Antibody mutants against bacterial S-adenosylmethionine decarboxylase

The target is bacterial S-adenosylmethionine decarboxylase: MSYGTELIIDLYKCDESKFTRESIKDWLDELCELIDMEQEDLHFWDYEDVPESEIPYDQPHLIGTSAVQFITTSDIVIHTLEILKEAYINIFTCKDLDSIKAVTFTKDWFGAGQYEYQTIFRGRKSKI

The starting Fv, with its heavy chain (HC) and light chain (LC) each numbered sequentially: VH: QVQLQESGPGLVKPSETLSLTCTVSGFSVTSNSNHWVRQAPGKGLEWLGVILTKGATYYNTPFTSRLTISVDTSKNQFSLKLSSVTAADTAVYYCARAEKMALLHWGQGTLVTVSS VL: EIVLTQSPDFQSVTPKEKVTITCRASQSVEKYLHWYQQKPDQSPKLLIKHASQLESGIPSRFSGSGSGTDFTLTINSLEAEDAATYYCQQNKGLLLTFGQGTKLEIK

In silico complex, binder last:
Amino acid sequence: MSYGTELIIDLYKCDESKFTRESIKDWLDELCELIDMEQEDLHFWDYEDVPESEIPYDQPHLIGTSAVQFITTSDIVIHTLEILKEAYINIFTCKDLDSIKAVTFTKDWFGAGQYEYQTIFRGRKSKI
Amino acid sequence: QVQLQESGPGLVKPSETLSLTCTVSGFSVTSNSNHWVRQAPGKGLEWLGVILTKGATYYNTPFTSRLTISVDTSKNQFSLKLSSVTAADTAVYYCARAEKMALLHWGQGTLVTVSS
Amino acid sequence: EIVLTQSPDFQSVTPKEKVTITCRASQSVEKYLHWYQQKPDQSPKLLIKHASQLESGIPSRFSGSGSGTDFTLTINSLEAEDAATYYCQQNKGLLLTFGQGTKLEIK
């Protein structure tokens, strides 16, 4: 009926040692296997190529690693905030999504002490 | 062709640790999630736990304090350790390999008896 | 914990008859429900995955239906070799559970 599902996961009090590019890639690989999503391109953004003096360490909301994992059926986005020990995840897909599996695995992977999630159905309702 | 084979002692004393190994042939042990399931004599199937392809583990609630599942990639094996066993842990133990969390490939099972 | 309750616990059936086994989940498992056959002294064998998908190599007389909380395994025209115990299993989330089993015998 709808186009698909967007699962929003907010993680708090995380283990920030898990916010590396390598750890995020491993999380995506396992997550996609668990929820049966076929991975395409993966792109990162962080301050890897930015001179140290230009990194805004005094603005904690800007310090972290972001990634977009394209999947055949849409995308997965994560923004980690290293200083705040928080992570913000969107899983957008037109396939059926086991939200319980995704949330449980994700909070455990990042060692979240607190978390919230919600599911949003996307697209116009139609009788077809 | 995927094959799974359980191995380990068939007799374990109460209070000791039950230790089993599953050897995987035909595929890498890390290519899929790997599960342990047991069946007490004359009873139904009981899922024990899983190790996922990147090493995360999830255990059935009654076993969270006693169960450890691990992988040895160099030997293409995964293992089960169940501590503080009692007679209630006497069962046939199966290892299984999942596809999308359906247990497609099973070992032949090995009987473990817990007795003094 | 998601509990799966099968019905009946035991069934004695005439060859060539249609057999129906049900599995009820304590909460919705959507279509994450699978069926296994276990013959005496053998390992379980996957029959049906995701409620209705027949596994490769399984005879077409087996079929599965249902979603949410109520699921059915059907054997159309029972064969003698189908005498076994049948289990449902769910994987909504990361903790799997099995039903208690349904033993099927041939009259």

Every structure and outcome here comes from computation, and none from measurement.

1. Q: HC Leu52, in CDR-H2, rests against target Glu30, Leu34 and Phe105. What does HC L52A do? A: Predicted affinity is far lower, and the starting design remains the template. The model cannot place the mutant reliably. Alanine is probably too short to cover the nonpolar patch formed by target Leu34 and Phe105.

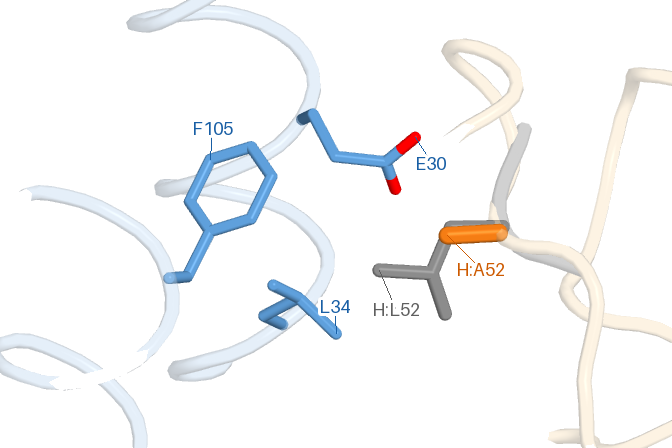
HC L52A laid onto the template's pose, with the old side chain gray, the new one orange, and target Glu30, Leu34 and Phe105 blue. Only one of the repeated predictions is pictured each time, with dashes for its possible hydrogen bonds; the discussion ignores those that don't recur across predictions.

2. Q: HC Asn32, in CDR-H1, has no consistent contact with the target. How does HC N32S fare? A: It performs about the same in silico, so the template stays. Serine only grazes target Glu33, which suggests that neither small polar residue contributes much here.

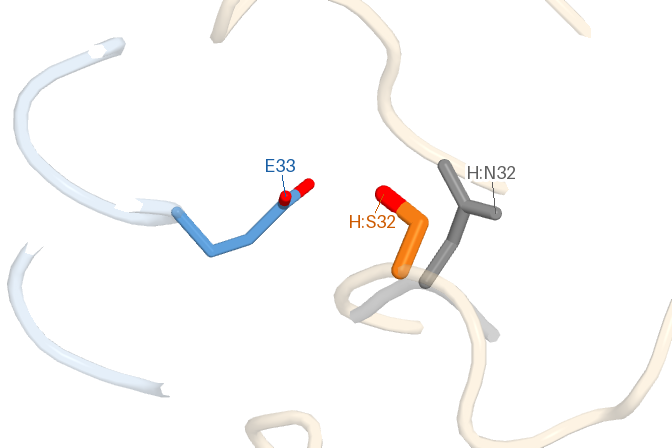
HC N32S beside target Glu33.

3. Q: What follows from HC K100S, which replaces a CDR-H3 lysine that lies against target Asp36 and forms a salt bridge with it? A: Predicted affinity is essentially unchanged, and the template keeps its lysine. Serine makes no lasting contact. The salt bridge seems to be worth little, as is common when water can satisfy both charges about as well.

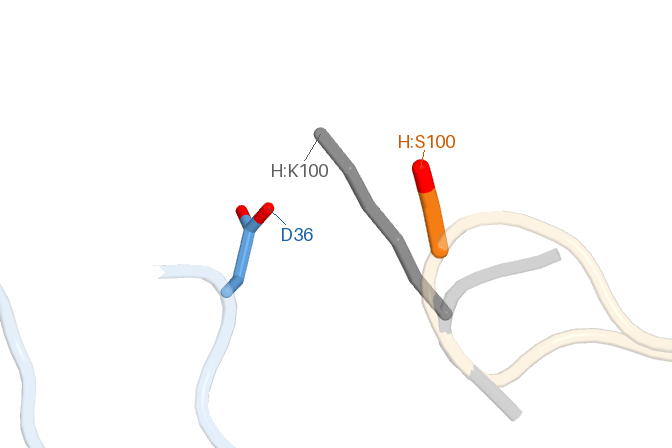
HC K100S with target Asp36.

4. Q: HC Met101, in CDR-H3, brushes target Lys101, while LC Lys92, in CDR-L3, sits against target Asp98. What happens with HC M101E + LC K92Q? A: The pair is predicted to boost binding, and this mutant becomes the template. HC Glu101 forms a salt bridge with target Lys101, although it also presses against the like-charged target Asp36. LC Gln92 meets target Ile100. Nearby, LC Lys31 reaches target Asp96, LC Tyr32 hydrogen-bonds to the backbone of target Asp98, and HC Lys100 loses its salt bridge. A less positive binder surface may suit target Lys101, but neither mutation can be credited alone.

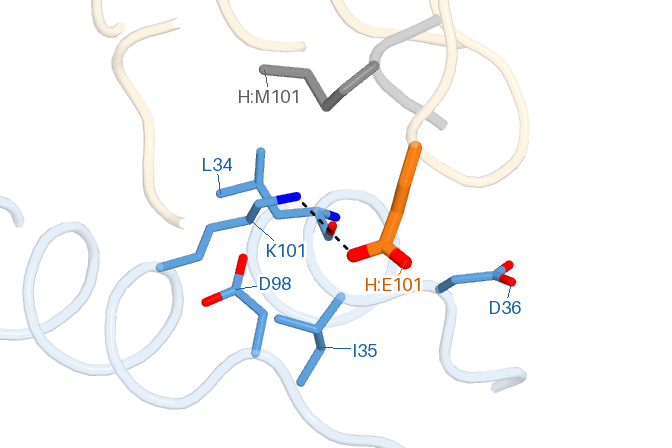
HC M101E among target Leu34, Ile35, Asp36, Asp98 and Lys101.

5. Q: HC Ala98, in CDR-H3, makes no regular contact with the target. What is the effect of HC A98T? A: Predicted affinity increases, and the mutation joins the template. Threonine only skims target Glu33, too little to explain the gain. Its branched side chain might help hold the loop in shape.

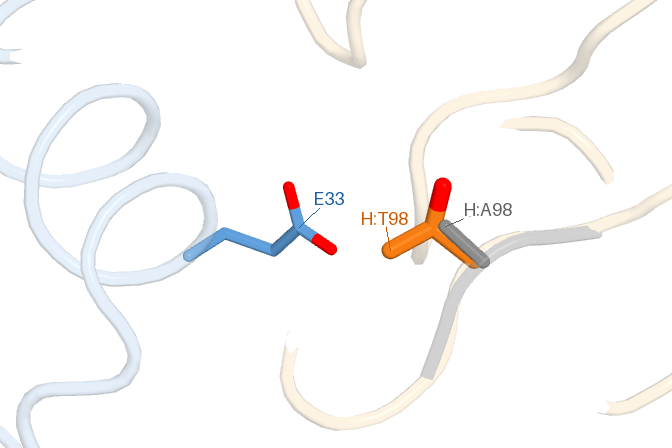
HC A98T near target Glu33.

6. Q: HC Ser33, in CDR-H1, hydrogen-bonds to target Glu33. How does HC S33T compare? A: By the model, it is about as likely to bind, and serine is retained. Threonine lightly touches target Glu30, Glu33 and Leu34, but the hydrogen bond is gone. Either that bond matters little or the light contacts make up for it.

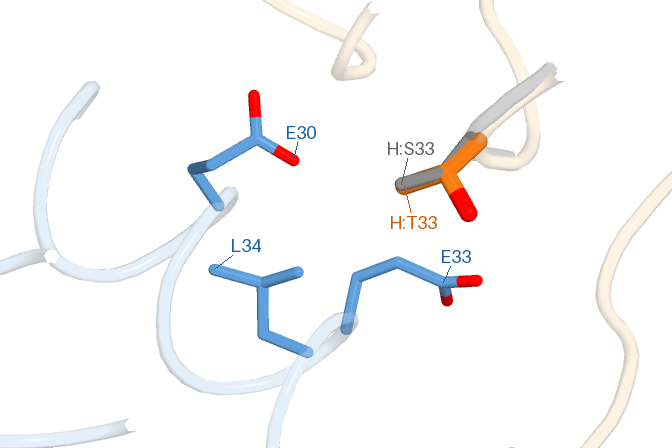
HC S33T with target Glu30, Glu33 and Leu34.

7. Q: HC Thr53, in CDR-H2, lies against target Glu30 and Glu33, hydrogen-bonding to the former through both side chain and backbone. What comes of HC T53I? A: The mutant outperforms the template in silico and replaces it. Isoleucine gives up the side-chain hydrogen bond but keeps the backbone bond and the packing, while HC Lys54 now also presses on target Asp29. Glutamate has a nonpolar stem beneath its charged tip, and a larger hydrophobic residue may cover those stems well enough to outweigh the lost hydroxyl.

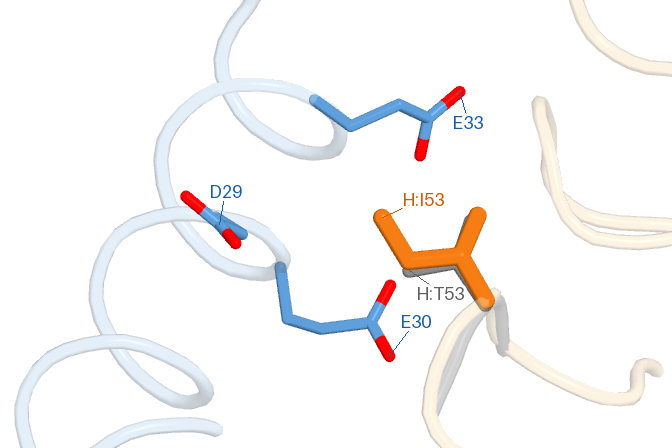
HC T53I alongside target Asp29, Glu30 and Glu33.

8. Q: LC Leu94, in CDR-L3, sits among target Leu34, Lys101, Thr104 and Phe105. What does the model make of LC L94W? A: The mutation is predicted to diminish binding sharply and is not kept. No dependable bound arrangement emerges. Tryptophan is also hydrophobic, but its broad, rigid rings probably exceed the room between these helical target residues.

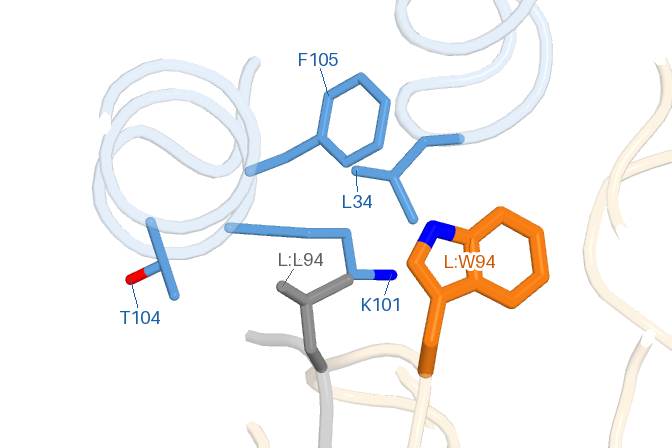
LC L94W with target Leu34, Lys101, Thr104 and Phe105.

9. Q: HC Ile53 contacts target Glu30 and Glu33, and LC Gln92 contacts target Ile100. Where does HC I53V + LC Q92L lead? A: Predicted affinity is lower, so the template stands. The binder shifts: LC Leu92 lies against target Ile100, Lys101 and Thr104, with a backbone hydrogen bond to that lysine, while HC Val53 has no steady partner. HC Leu52 leaves target Glu30 and Leu34 for Trp109, whose backbone now bonds to HC Tyr58. HC Ser33 loses its hydrogen bond, and HC Lys54 approaches the like-charged target Lys25. The new contacts apparently fail to repay the losses, though either mutation could drive the shift.

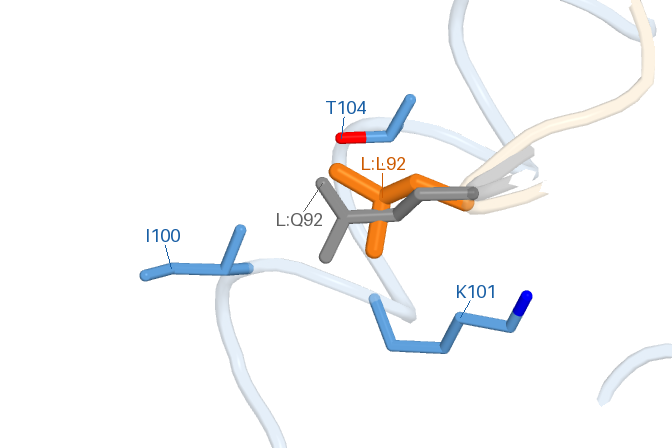
LC Q92L, with the template laid onto the new pose, beside target Ile100, Lys101 and Thr104.

10. Q: HC Lys54 forms salt bridges with target Asp26 and Asp29, makes a backbone hydrogen bond to target Glu30, and touches target Trp109. LC Glu30, in CDR-L1, just reaches target Leu97. What about HC K54N + LC E30F? A: This mutant is far less likely to bind, by the model, and is set aside. Its position on the target is uncertain. Removing the positive charge facing an acidic helix is a plausible cause, but the bulky phenylalanine may also contribute.

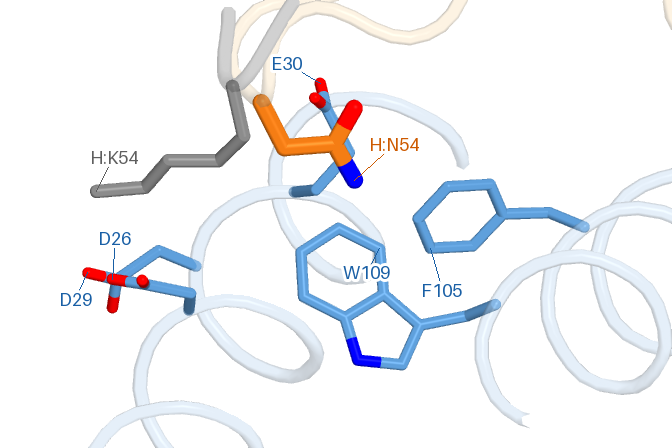
HC K54N laid onto the template's pose, with target Asp26, Asp29, Glu30, Phe105 and Trp109.

11. Q: HC Ile53 leans on target Glu30 and Glu33, with a backbone hydrogen bond to the former. How does HC I53E turn out? A: Predicted affinity decreases steeply, and isoleucine stays. The model finds no convincing complex. A glutamate here would face negative target side chains, making repulsion the likely reason.

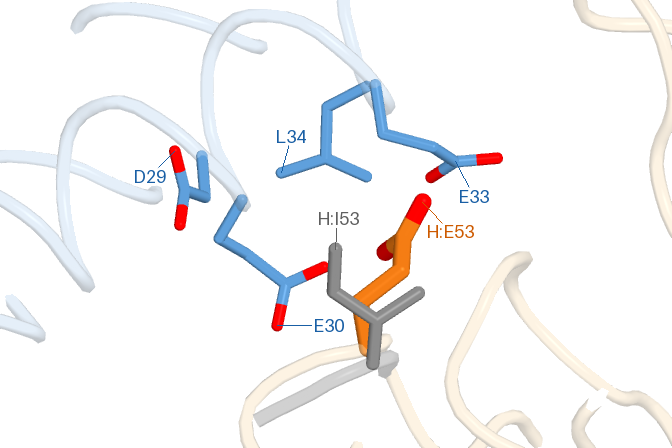
HC I53E laid onto the template's pose, with target Asp29, Glu30, Glu33 and Leu34.

12. Q: HC Ala56, in CDR-H2, lacks any stable target contact. What does HC A56T bring? A: Predicted affinity is higher, and the mutant becomes the template. Threonine makes side-chain and backbone hydrogen bonds to target Glu30. HC Ser33 adds a backbone bond to target Glu33, and HC Ile53 reaches target Asp29. In exchange, HC Ile53 and LC Gly93 lose their backbone bonds to target Glu30 and Asp98, respectively, and HC Lys54 leaves target Trp109 and nears target Lys25. A hydroxyl well placed to donate to a carboxylate probably outweighs these costs.

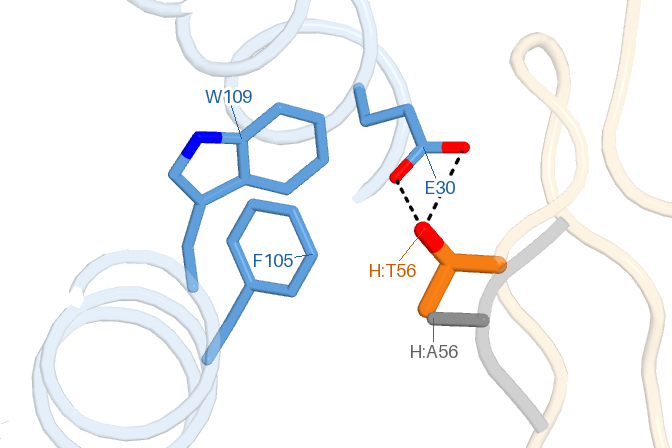
HC A56T with target Glu30, Phe105 and Trp109.

13. Q: LC Asn91, in CDR-L3, has a backbone hydrogen bond to target Lys101. What results from LC N91D? A: Predicted affinity holds about level, and the template is unchanged. Aspartate keeps that bond and adds a salt bridge to target Lys101, while HC Glu101 loses its own bridge to that lysine and its closeness to target Asp98. One acidic partner seems simply to replace another.

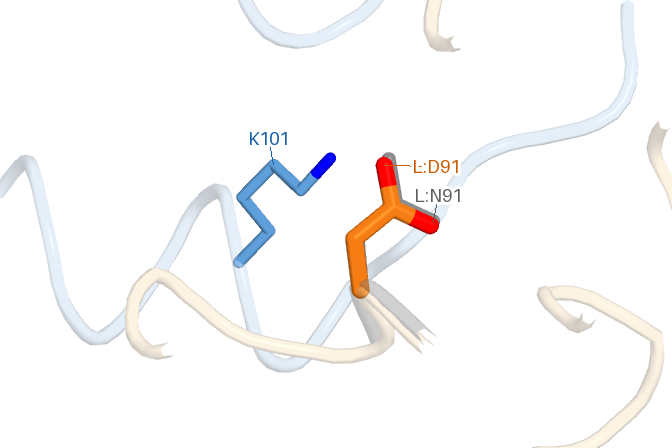
LC N91D beside target Lys101.

14. Q: HC Leu52 still covers target Glu30, Leu34 and Phe105. How does HC L52R do? A: It underperforms in silico, and leucine is kept. Arginine still touches target Glu30 and Leu34 and forms a salt bridge with target Glu33, but no longer meets Phe105. HC Tyr58 loses its hydrogen bond to target Asp108, and LC Glu30 comes near the like-charged target Asp98. As with alanine, poorer coverage of the nonpolar patch is a likely cost.

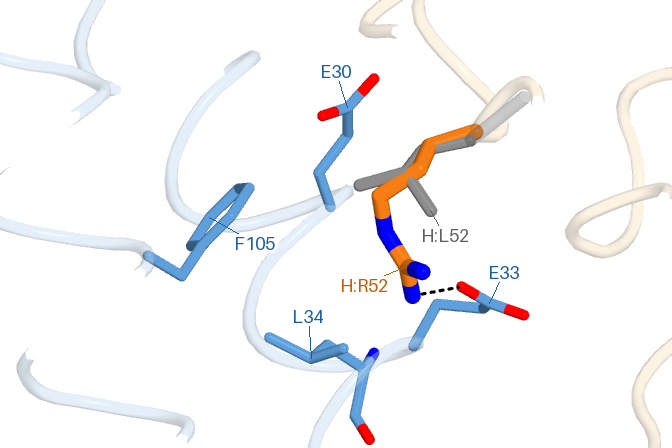
HC L52R among target Glu30, Glu33, Leu34 and Phe105.

15. Q: HC Lys100 now touches target Asp36 without a salt bridge. What happens with HC K100R? A: Binding is predicted to stay much the same, and lysine remains. Arginine keeps the contact and restores the salt bridge. Together with the serine mutant, this suggests that pairing with target Asp36 from here counts for little.

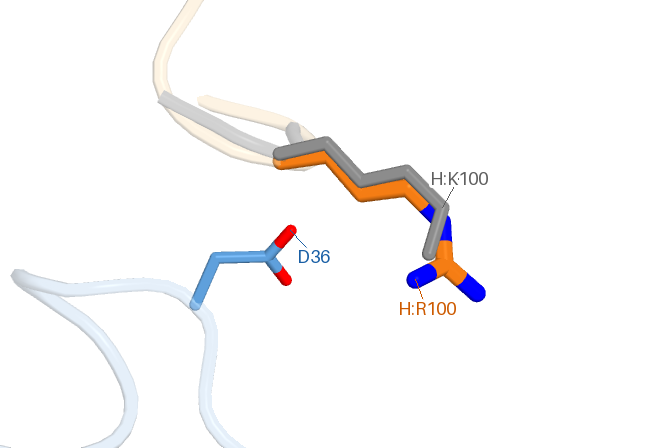
HC K100R beside target Asp36.

16. Q: HC Asn32 now grazes target Glu33. What is the effect of HC N32H? A: The mutant roughly matches the template in silico and is not adopted. Histidine makes the same faint contact. Like serine, it probably sits too far toward the edge of the interface to matter.

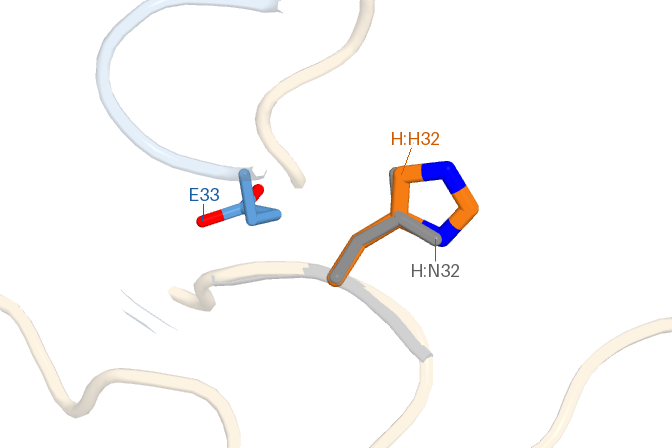
HC N32H near target Glu33.

The best design overall carries HC T53I + HC A56T + HC A98T + HC M101E + LC K92Q. Its predicted affinity is far higher than that of the start, and its interface is modelled with confidence.

Its sequence: VH: QVQLQESGPGLVKPSETLSLTCTVSGFSVTSNSNHWVRQAPGKGLEWLGVILIKGTTYYNTPFTSRLTISVDTSKNQFSLKLSSVTAADTAVYYCARTEKEALLHWGQGTLVTVSS VL: EIVLTQSPDFQSVTPKEKVTITCRASQSVEKYLHWYQQKPDQSPKLLIKHASQLESGIPSRFSGSGSGTDFTLTINSLEAEDAATYYCQQNQGLLLTFGQGTKLEIK

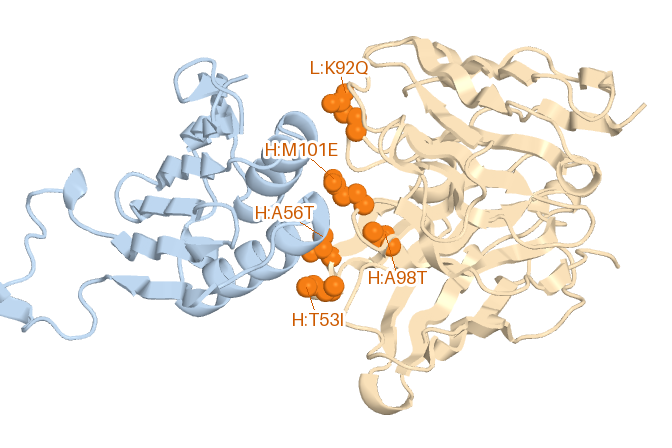
The whole final complex, with the target pale blue, the binder pale orange, and side chains that differ from the start as orange spheres.

What does this target want from a binder? The predictions favor leucines at HC 52 and LC 94, covering target Leu34 and Phe105. Along the acidic helix, they favor isoleucine at HC 53 and a hydrogen-bonding threonine at HC 56 for target Glu30. Lysine at HC 54 probably matters for target Asp26 and Asp29, although it is replaced only alongside another mutation. HC Glu101, which pairs with target Lys101, is favored jointly with a neutral LC Gln92, while HC Thr98 helps for reasons the contacts leave open. HC 32, 33 and 100 tolerate the substitutions tried.

The predictions disfavor a very small or positively charged residue at HC 52, an acid at HC 53, and a bulky tryptophan at LC 94. An added salt bridge is not enough on its own, since those from LC Asp91, HC Arg52 and HC Arg100 bring no predicted gain. Even on this highly charged surface, the model favors keeping the snug hydrophobic center intact and arranging polar partners around it.